Side-chain replacements in a minibinder against a PilT domain protein

The target is the PilT protein domain protein from the Terrabacteria group.

Target sequence: MRLLIDTHAFLWFFSGDPKLSNTARILMEDIKCQKLISIATVWEIAIKQSKNKLTLALPIEDYIQQKVKLEDFELWPISLSHLFVISTLPFHHNDPFDRLLIAQTIVEGVSILSRDLAFDSYNIQRIWN

Starting binder sequence: MSRRKFTKEELEELLRELEEALERGPEIGPRIIRARREIIRDVIDPDLKGYLKNDIPFGRFLLRQAIHDVRERLEEMQ

Structure prediction before any mutation:
């Protein structure tokens, strides 16, 4: 299974936050699951840190490199095909980071791991429970 | 909590216990973590403290993180 991890699920997993569902935790621990982290998630984390809305255990560069490497996550770039999809994406969701995750999910044909019910307004597969 | 000085022997024992938990499965990890909470709170990645606070079982990957942190601390003591 190929699974795109949203920003909240990524952070909740490493911090041991009970907001992460049992299903999400099982999938993120599953070595048969290909876990994908968008560069958009890293961008969102950097923005929150710069605004003092988020504190990380390490400097952001070290945090991302260590967590991605240790847990066998694949860091995923943004491509032009992702951006082209955004240009025609309906505004059921207004958050630019989430819209980019939706576009990547569509183009790459993956499922998304997210608690956000707004993703269900798009023709994508969301996993949480 | 302030940083208590821990002996090399205490950290070596914790390392052995964590390695054993990784081999046997994640259910043993929470018991070790509760028993050694003072050392773990000072030594491991602050992200892992949420697992202690919320009594969430350590999976295989998070046991590896704790093992890495304890090994790093032991190397700093040499």

All structures and binding effects described here are predicted by computation, and none has been measured.

The first candidate changes binder leucine 48 to alanine, phenylalanine 61 to tyrosine and histidine 68 to phenylalanine. It far outperforms the starting design in silico. Phe61 rests against target Glu29 and Ile31, whereas Tyr61 lies against target Phe13, Phe14 and Glu71 and hydrogen-bonds to Lys67 and the Phe14 backbone. A ring bearing a hydroxyl plausibly suits this mixed aromatic and polar patch. Further along helix 4, Phe68 gains contact with target Gln66, while position 48 remains peripheral. The contributions cannot be separated, and all three replacements are carried forward.

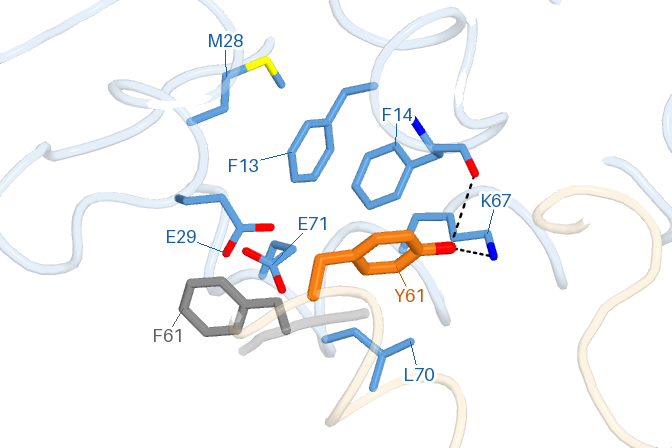
Phenylalanine 61 to tyrosine near target Phe13, Phe14 and Lys67, with the old side chain gray, the new one orange and target residues blue. Dashes in these pictures mark polar contacts in a single prediction; the discussion ignores those that don't recur across predictions.

Changing isoleucine 56 to threonine and arginine 64 to lysine sharply reduces predicted binding, and no reliable complex emerges. In the best design so far, loop residue Ile56 sits against target Gly16, Pro18 and Arg25, and Arg64 engages target Leu70 and Asp72. The smaller, more polar threonine may cover its patch poorly. The candidate is dropped.

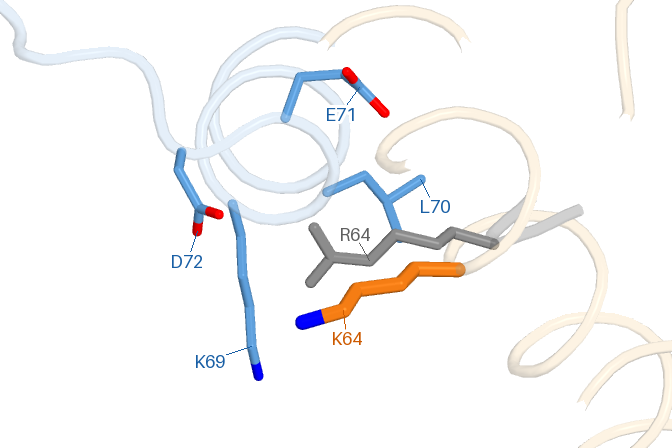
Arginine 64 to lysine, overlaid on the earlier pose near target Leu70, Glu71 and Asp72.

With isoleucine 56 to valine and tyrosine 61 to glutamate, the next candidate is strongly disfavored by the calculation and set aside. Its placement on the target is uncertain. Valine shortens a nonpolar side chain, and glutamate trades a ring for a negative charge near target Glu71; either could be responsible.

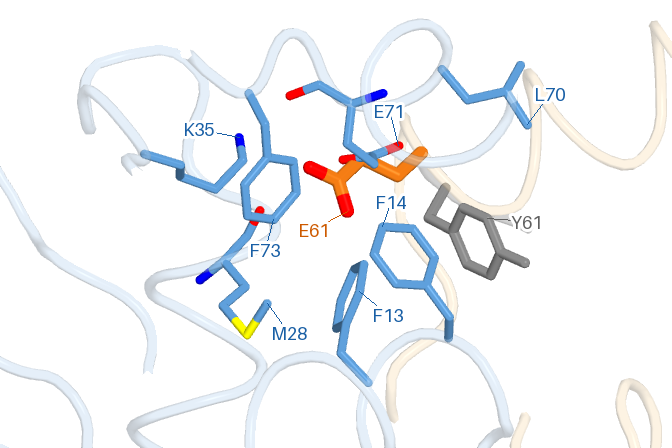
Tyrosine 61 to glutamate, overlaid on the earlier pose near target Phe13, Phe14 and Glu71.

A candidate combining arginine 31 to glutamate, lysine 49 to arginine and isoleucine 56 to threonine greatly underperforms in silico and is discarded, again without a dependable bound structure. Binder Arg31 has no lasting target contact, and Lys49 only grazes target Ser15. Suspicion therefore falls on the loss of Ile56, although it is not replaced alone.

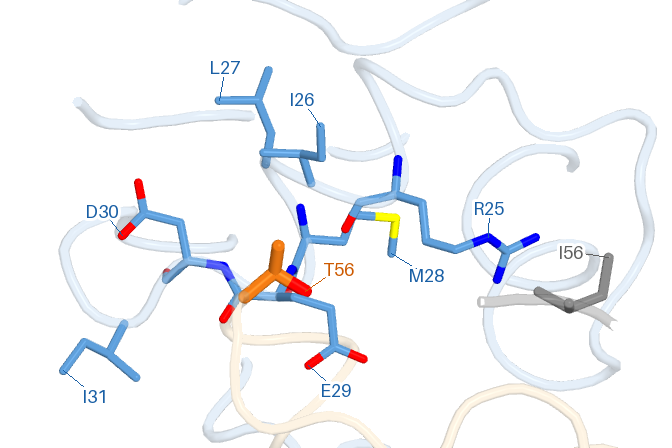
Isoleucine 56 to threonine, overlaid on the earlier pose near target Arg25 and Glu29.

Pairing lysine 53 to arginine with arginine 64 to lysine improves predicted binding. Position 53 makes no persistent target contact in either form. Lys64 keeps the hydrogen bond to the target Leu70 backbone but forms its salt bridge with Glu71 instead of Asp72, perhaps a better match for its shorter reach. Both replacements are kept, and the result suggests that Thr56 is the liability in the earlier pairing with Lys64.

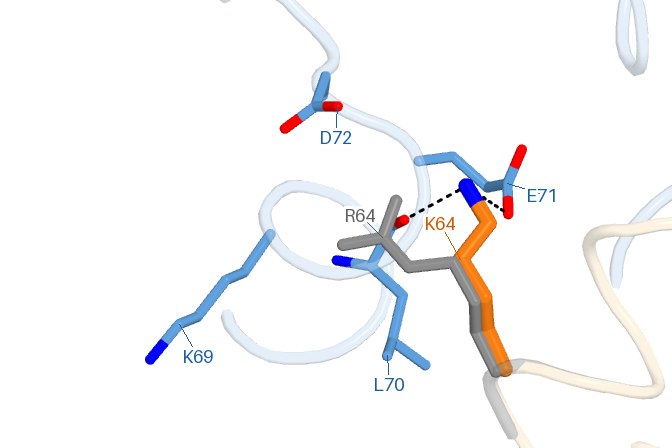
Arginine 64 to lysine beside target Leu70, Glu71 and Asp72.

In helix 3, alanine 48 to glutamine and glycine 50 to asparagine together greatly reduce predicted binding. Gln48 only brushes target Phe14. Gly50 makes a backbone-to-backbone hydrogen bond with target Ser15; Asn50 still bonds to that backbone and also touches Gly16. However, Asp47 loses target Leu56 and Leu58, and Asn54 loses target Pro18, suggesting that added bulk shifts the helix. Neither replacement is retained.

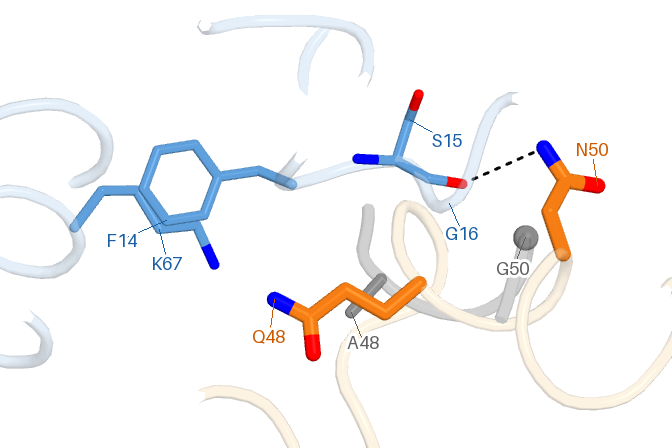
Glycine 50 to asparagine and alanine 48 to glutamine beside target Phe14, Ser15 and Gly16.

Aspartate 47 to histidine with tyrosine 51 to phenylalanine is heavily disfavored by the calculation. His47 stays against target Leu56 and Ala57 but lacks the aspartate's hydrogen bond to the Leu58 backbone. Phe51, having no hydroxyl, gives up the bonds to target Arg25 and the Phe13 backbone. Lost polar contacts are a plausible cause, and the pair is rejected.

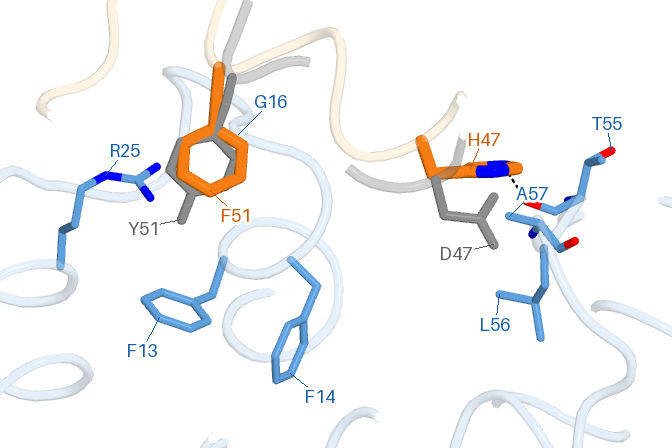
Aspartate 47 to histidine and tyrosine 51 to phenylalanine with target Phe13, Arg25, Leu56 and Ala57.

For proline 26 to valine and glutamine 65 to glutamate, predicted binding is much reduced. Gln65 hydrogen-bonds to target Gln66 and Lys67, while Glu65, lacking the amide donor, holds neither. Binder position 26 has no stable target contact, though removing a loop proline could affect the fold. The best design so far stands.

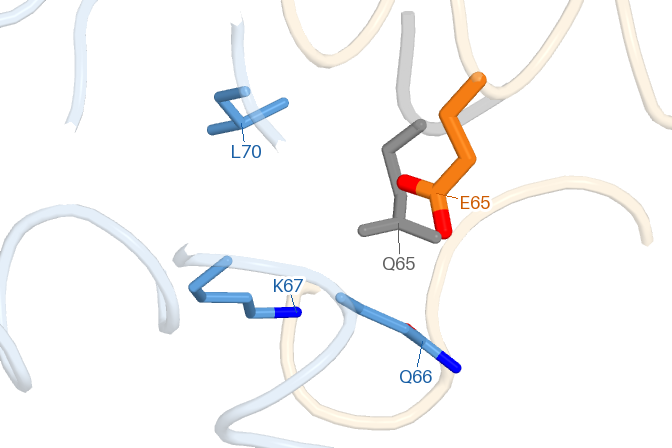
Glutamine 65 to glutamate beside target Gln66, Lys67 and Leu70.

The next candidate carries glycine 50 to glutamine, arginine 60 to glutamine and phenylalanine 68 to tyrosine. It underperforms severely in silico and is not kept. Gln50 reaches target Gly16 and Asp17 but loses the bond to Ser15, and Asn54 releases target Gly16 and Pro18, again suggesting little room at position 50. Gln60 loses target Ile31, while Tyr68 remains against target Gln66.

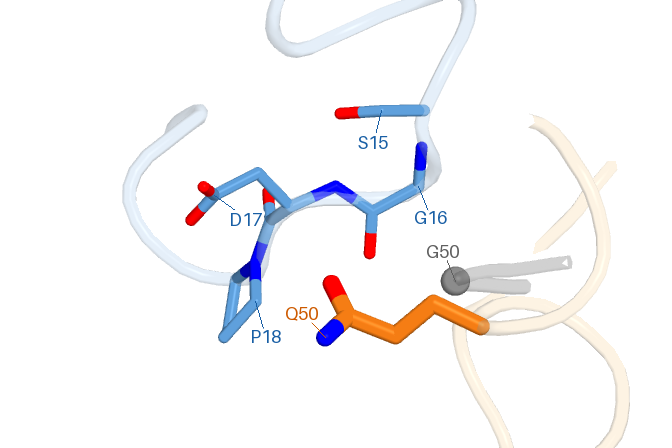
Glycine 50 to glutamine beside target Ser15, Gly16, Asp17 and Pro18.

Aspartate 47 to glutamate, alanine 48 to valine and tyrosine 61 to isoleucine are together strongly disfavored by the calculation. The longer Glu47 misses the target Leu58 backbone, and Val48 remains marginal. Ile61 still meets target Phe13 and Phe14 but cannot hydrogen-bond to Lys67, and Phe68 loses target Gln66. Preserving charge and nonpolar contact seems insufficient, and the candidate is dropped.

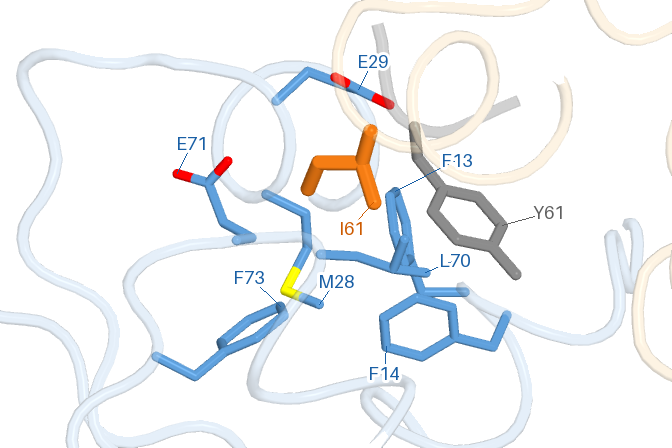
Tyrosine 61 to isoleucine beside target Phe13, Phe14, Glu29 and Glu71.

With tyrosine 51 to valine, tyrosine 61 to valine and phenylalanine 68 to tyrosine, predicted binding is reduced. The valines forfeit hydrogen bonds to target Arg25 and Lys67, while Tyr68 stays against target Gln66. Val51 gains a backbone bond to target Ser15 and Val61 reaches target Asp72 and Phe73, which may soften the loss. The best design so far is unchanged.

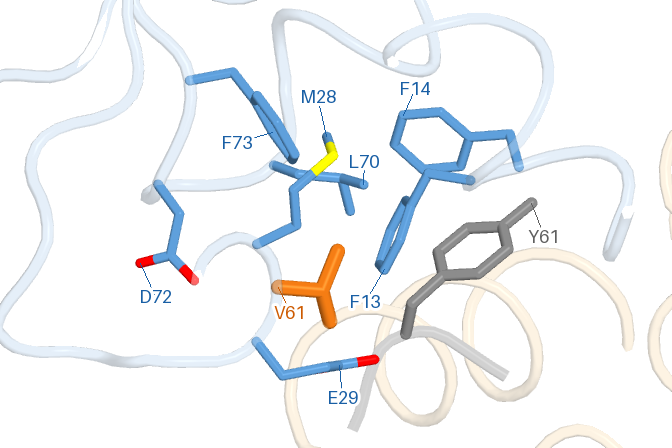
Tyrosine 61 to valine beside target Phe13, Phe14, Asp72 and Phe73.

Combining aspartate 45 to serine, arginine 60 to valine and phenylalanine 68 to tyrosine greatly reduces predicted binding. Neutral Ser45 cannot keep the salt bridge to target Lys67. Binder Asp47 takes up that bridge while loosening from target Leu56 and Ala57, so an acid at position 45 may free Asp47 to engage that loop. Val60 also loses target Ile31. None of these replacements is adopted.

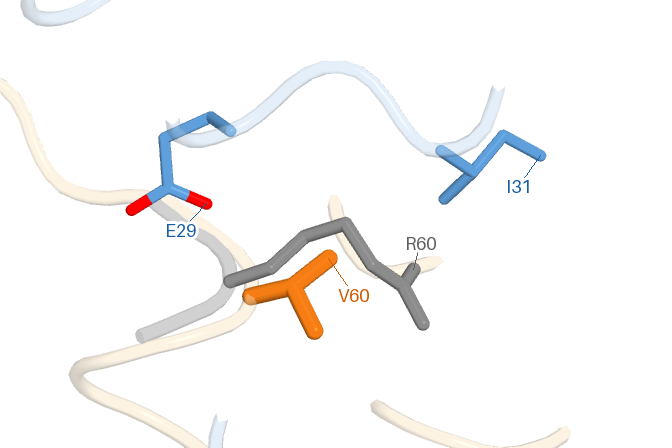
Arginine 60 to valine beside target Glu29 and Ile31.

Along helix 4, tyrosine 61 to leucine, lysine 64 to tyrosine and phenylalanine 68 to glutamine are heavily disfavored by the calculation and dropped. No trustworthy complex is available to explain why. The candidate removes the ring facing target Phe13 and Phe14, the charge paired with target Glu71 and the ring against target Gln66, any of which might matter.

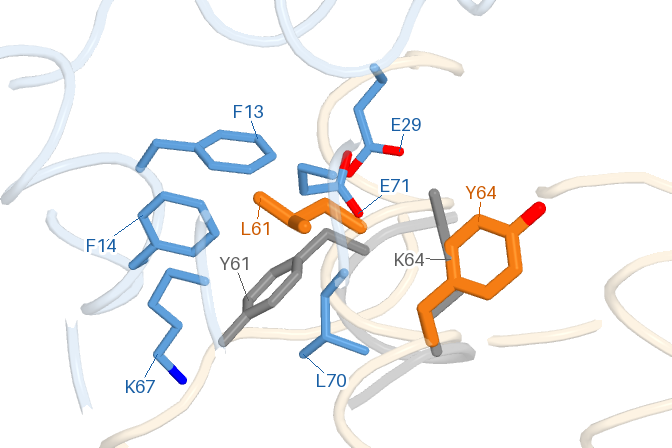
Tyrosine 61 to leucine and lysine 64 to tyrosine, overlaid on the earlier pose near target Phe14, Lys67 and Glu71.

A candidate with asparagine 54 to serine and tyrosine 61 to isoleucine underperforms by a wide margin in silico. The shorter Ser54 loses the bond to the target Gly16 backbone and the contact with Pro18. Ile61 again lacks the bond to target Lys67, and binder Arg60 approaches target Lys35, a possibly repulsive pairing. Neither replacement is kept.

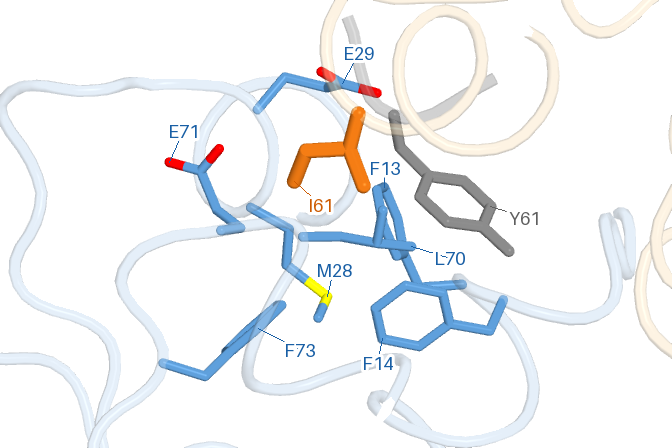
Tyrosine 61 to isoleucine beside target Phe13, Phe14, Glu71 and Phe73.

Aspartate 45 to glutamate with arginine 60 to tyrosine is favored by the calculation. The longer Glu45 keeps the salt bridge to target Lys67 and also reaches Leu58, while Asp47 gains target Tyr63. Tyr60 retains its backbone bond to target Glu29 but not the contact with Ile31. Ile56 loses target Pro18, and Lys64 its bond to target Leu70. The added packing may outweigh these losses, and both replacements are carried forward.

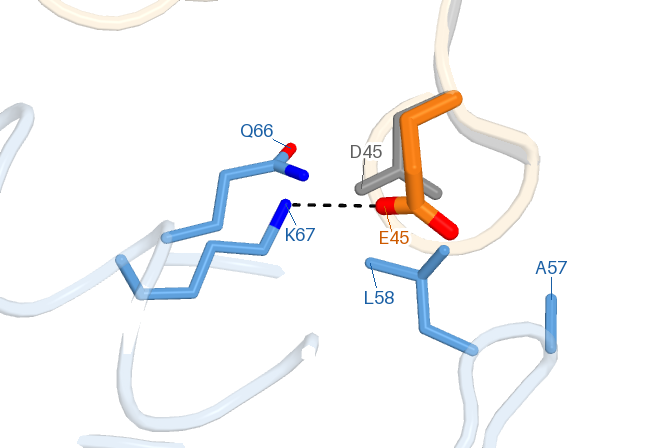
Aspartate 45 to glutamate beside target Leu58 and Lys67.

Changing tyrosine 61 to phenylalanine and phenylalanine 68 to leucine sharply reduces predicted binding and yields no reliable complex. The candidate removes the hydroxyl available to target Lys67 and the ring against target Gln66. Either loss could matter, and both replacements are rejected.

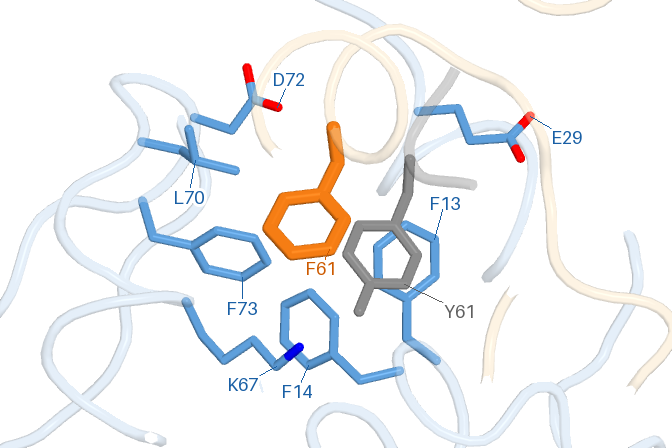
Tyrosine 61 to phenylalanine, overlaid on the earlier pose near target Phe13, Phe14 and Lys67.

The best design overall carries Glu45, Ala48, Arg53, Tyr60, Tyr61, Lys64 and Phe68. It far outperforms the starting design in silico, and its interface is predicted with confidence.

Final binder sequence: MSRRKFTKEELEELLRELEEALERGPEIGPRIIRARREIIRDVIEPDAKGYLRNDIPFGYYLLKQAIFDVRERLEEMQ

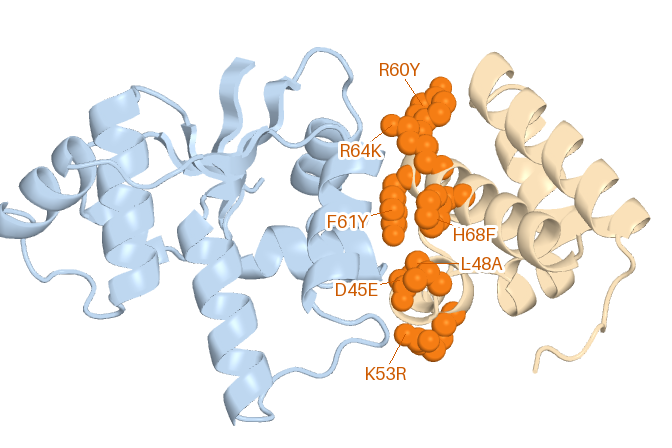
The final complex, with the target pale blue, the binder pale orange and side chains that differ from the start as orange spheres.

On helix 4, the predictions favor tyrosine at 61, which combines ring contact with target Phe13 and Phe14 with a hydrogen bond to Lys67. They also favor lysine at 64 for target Glu71, glutamine at 65 for target Gln66 and Lys67, and phenylalanine at 68 against target Gln66. Around helix 3, they favor an acid at 45 for target Lys67, aspartate at 47 for the target Ala57 and Leu58 backbone, and glycine at 50 beside target Ser15. Binder Tyr51, Asn54 and Ile56 supply hydrogen bonds and nonpolar cover around target Gly16 and Arg25. The predictions disfavor candidates that add bulk at 48 and 50, shorten 54 or 56, neutralize 45, or remove the tyrosine at 51 or 61. Because every candidate combines replacements, these individual preferences remain inferences.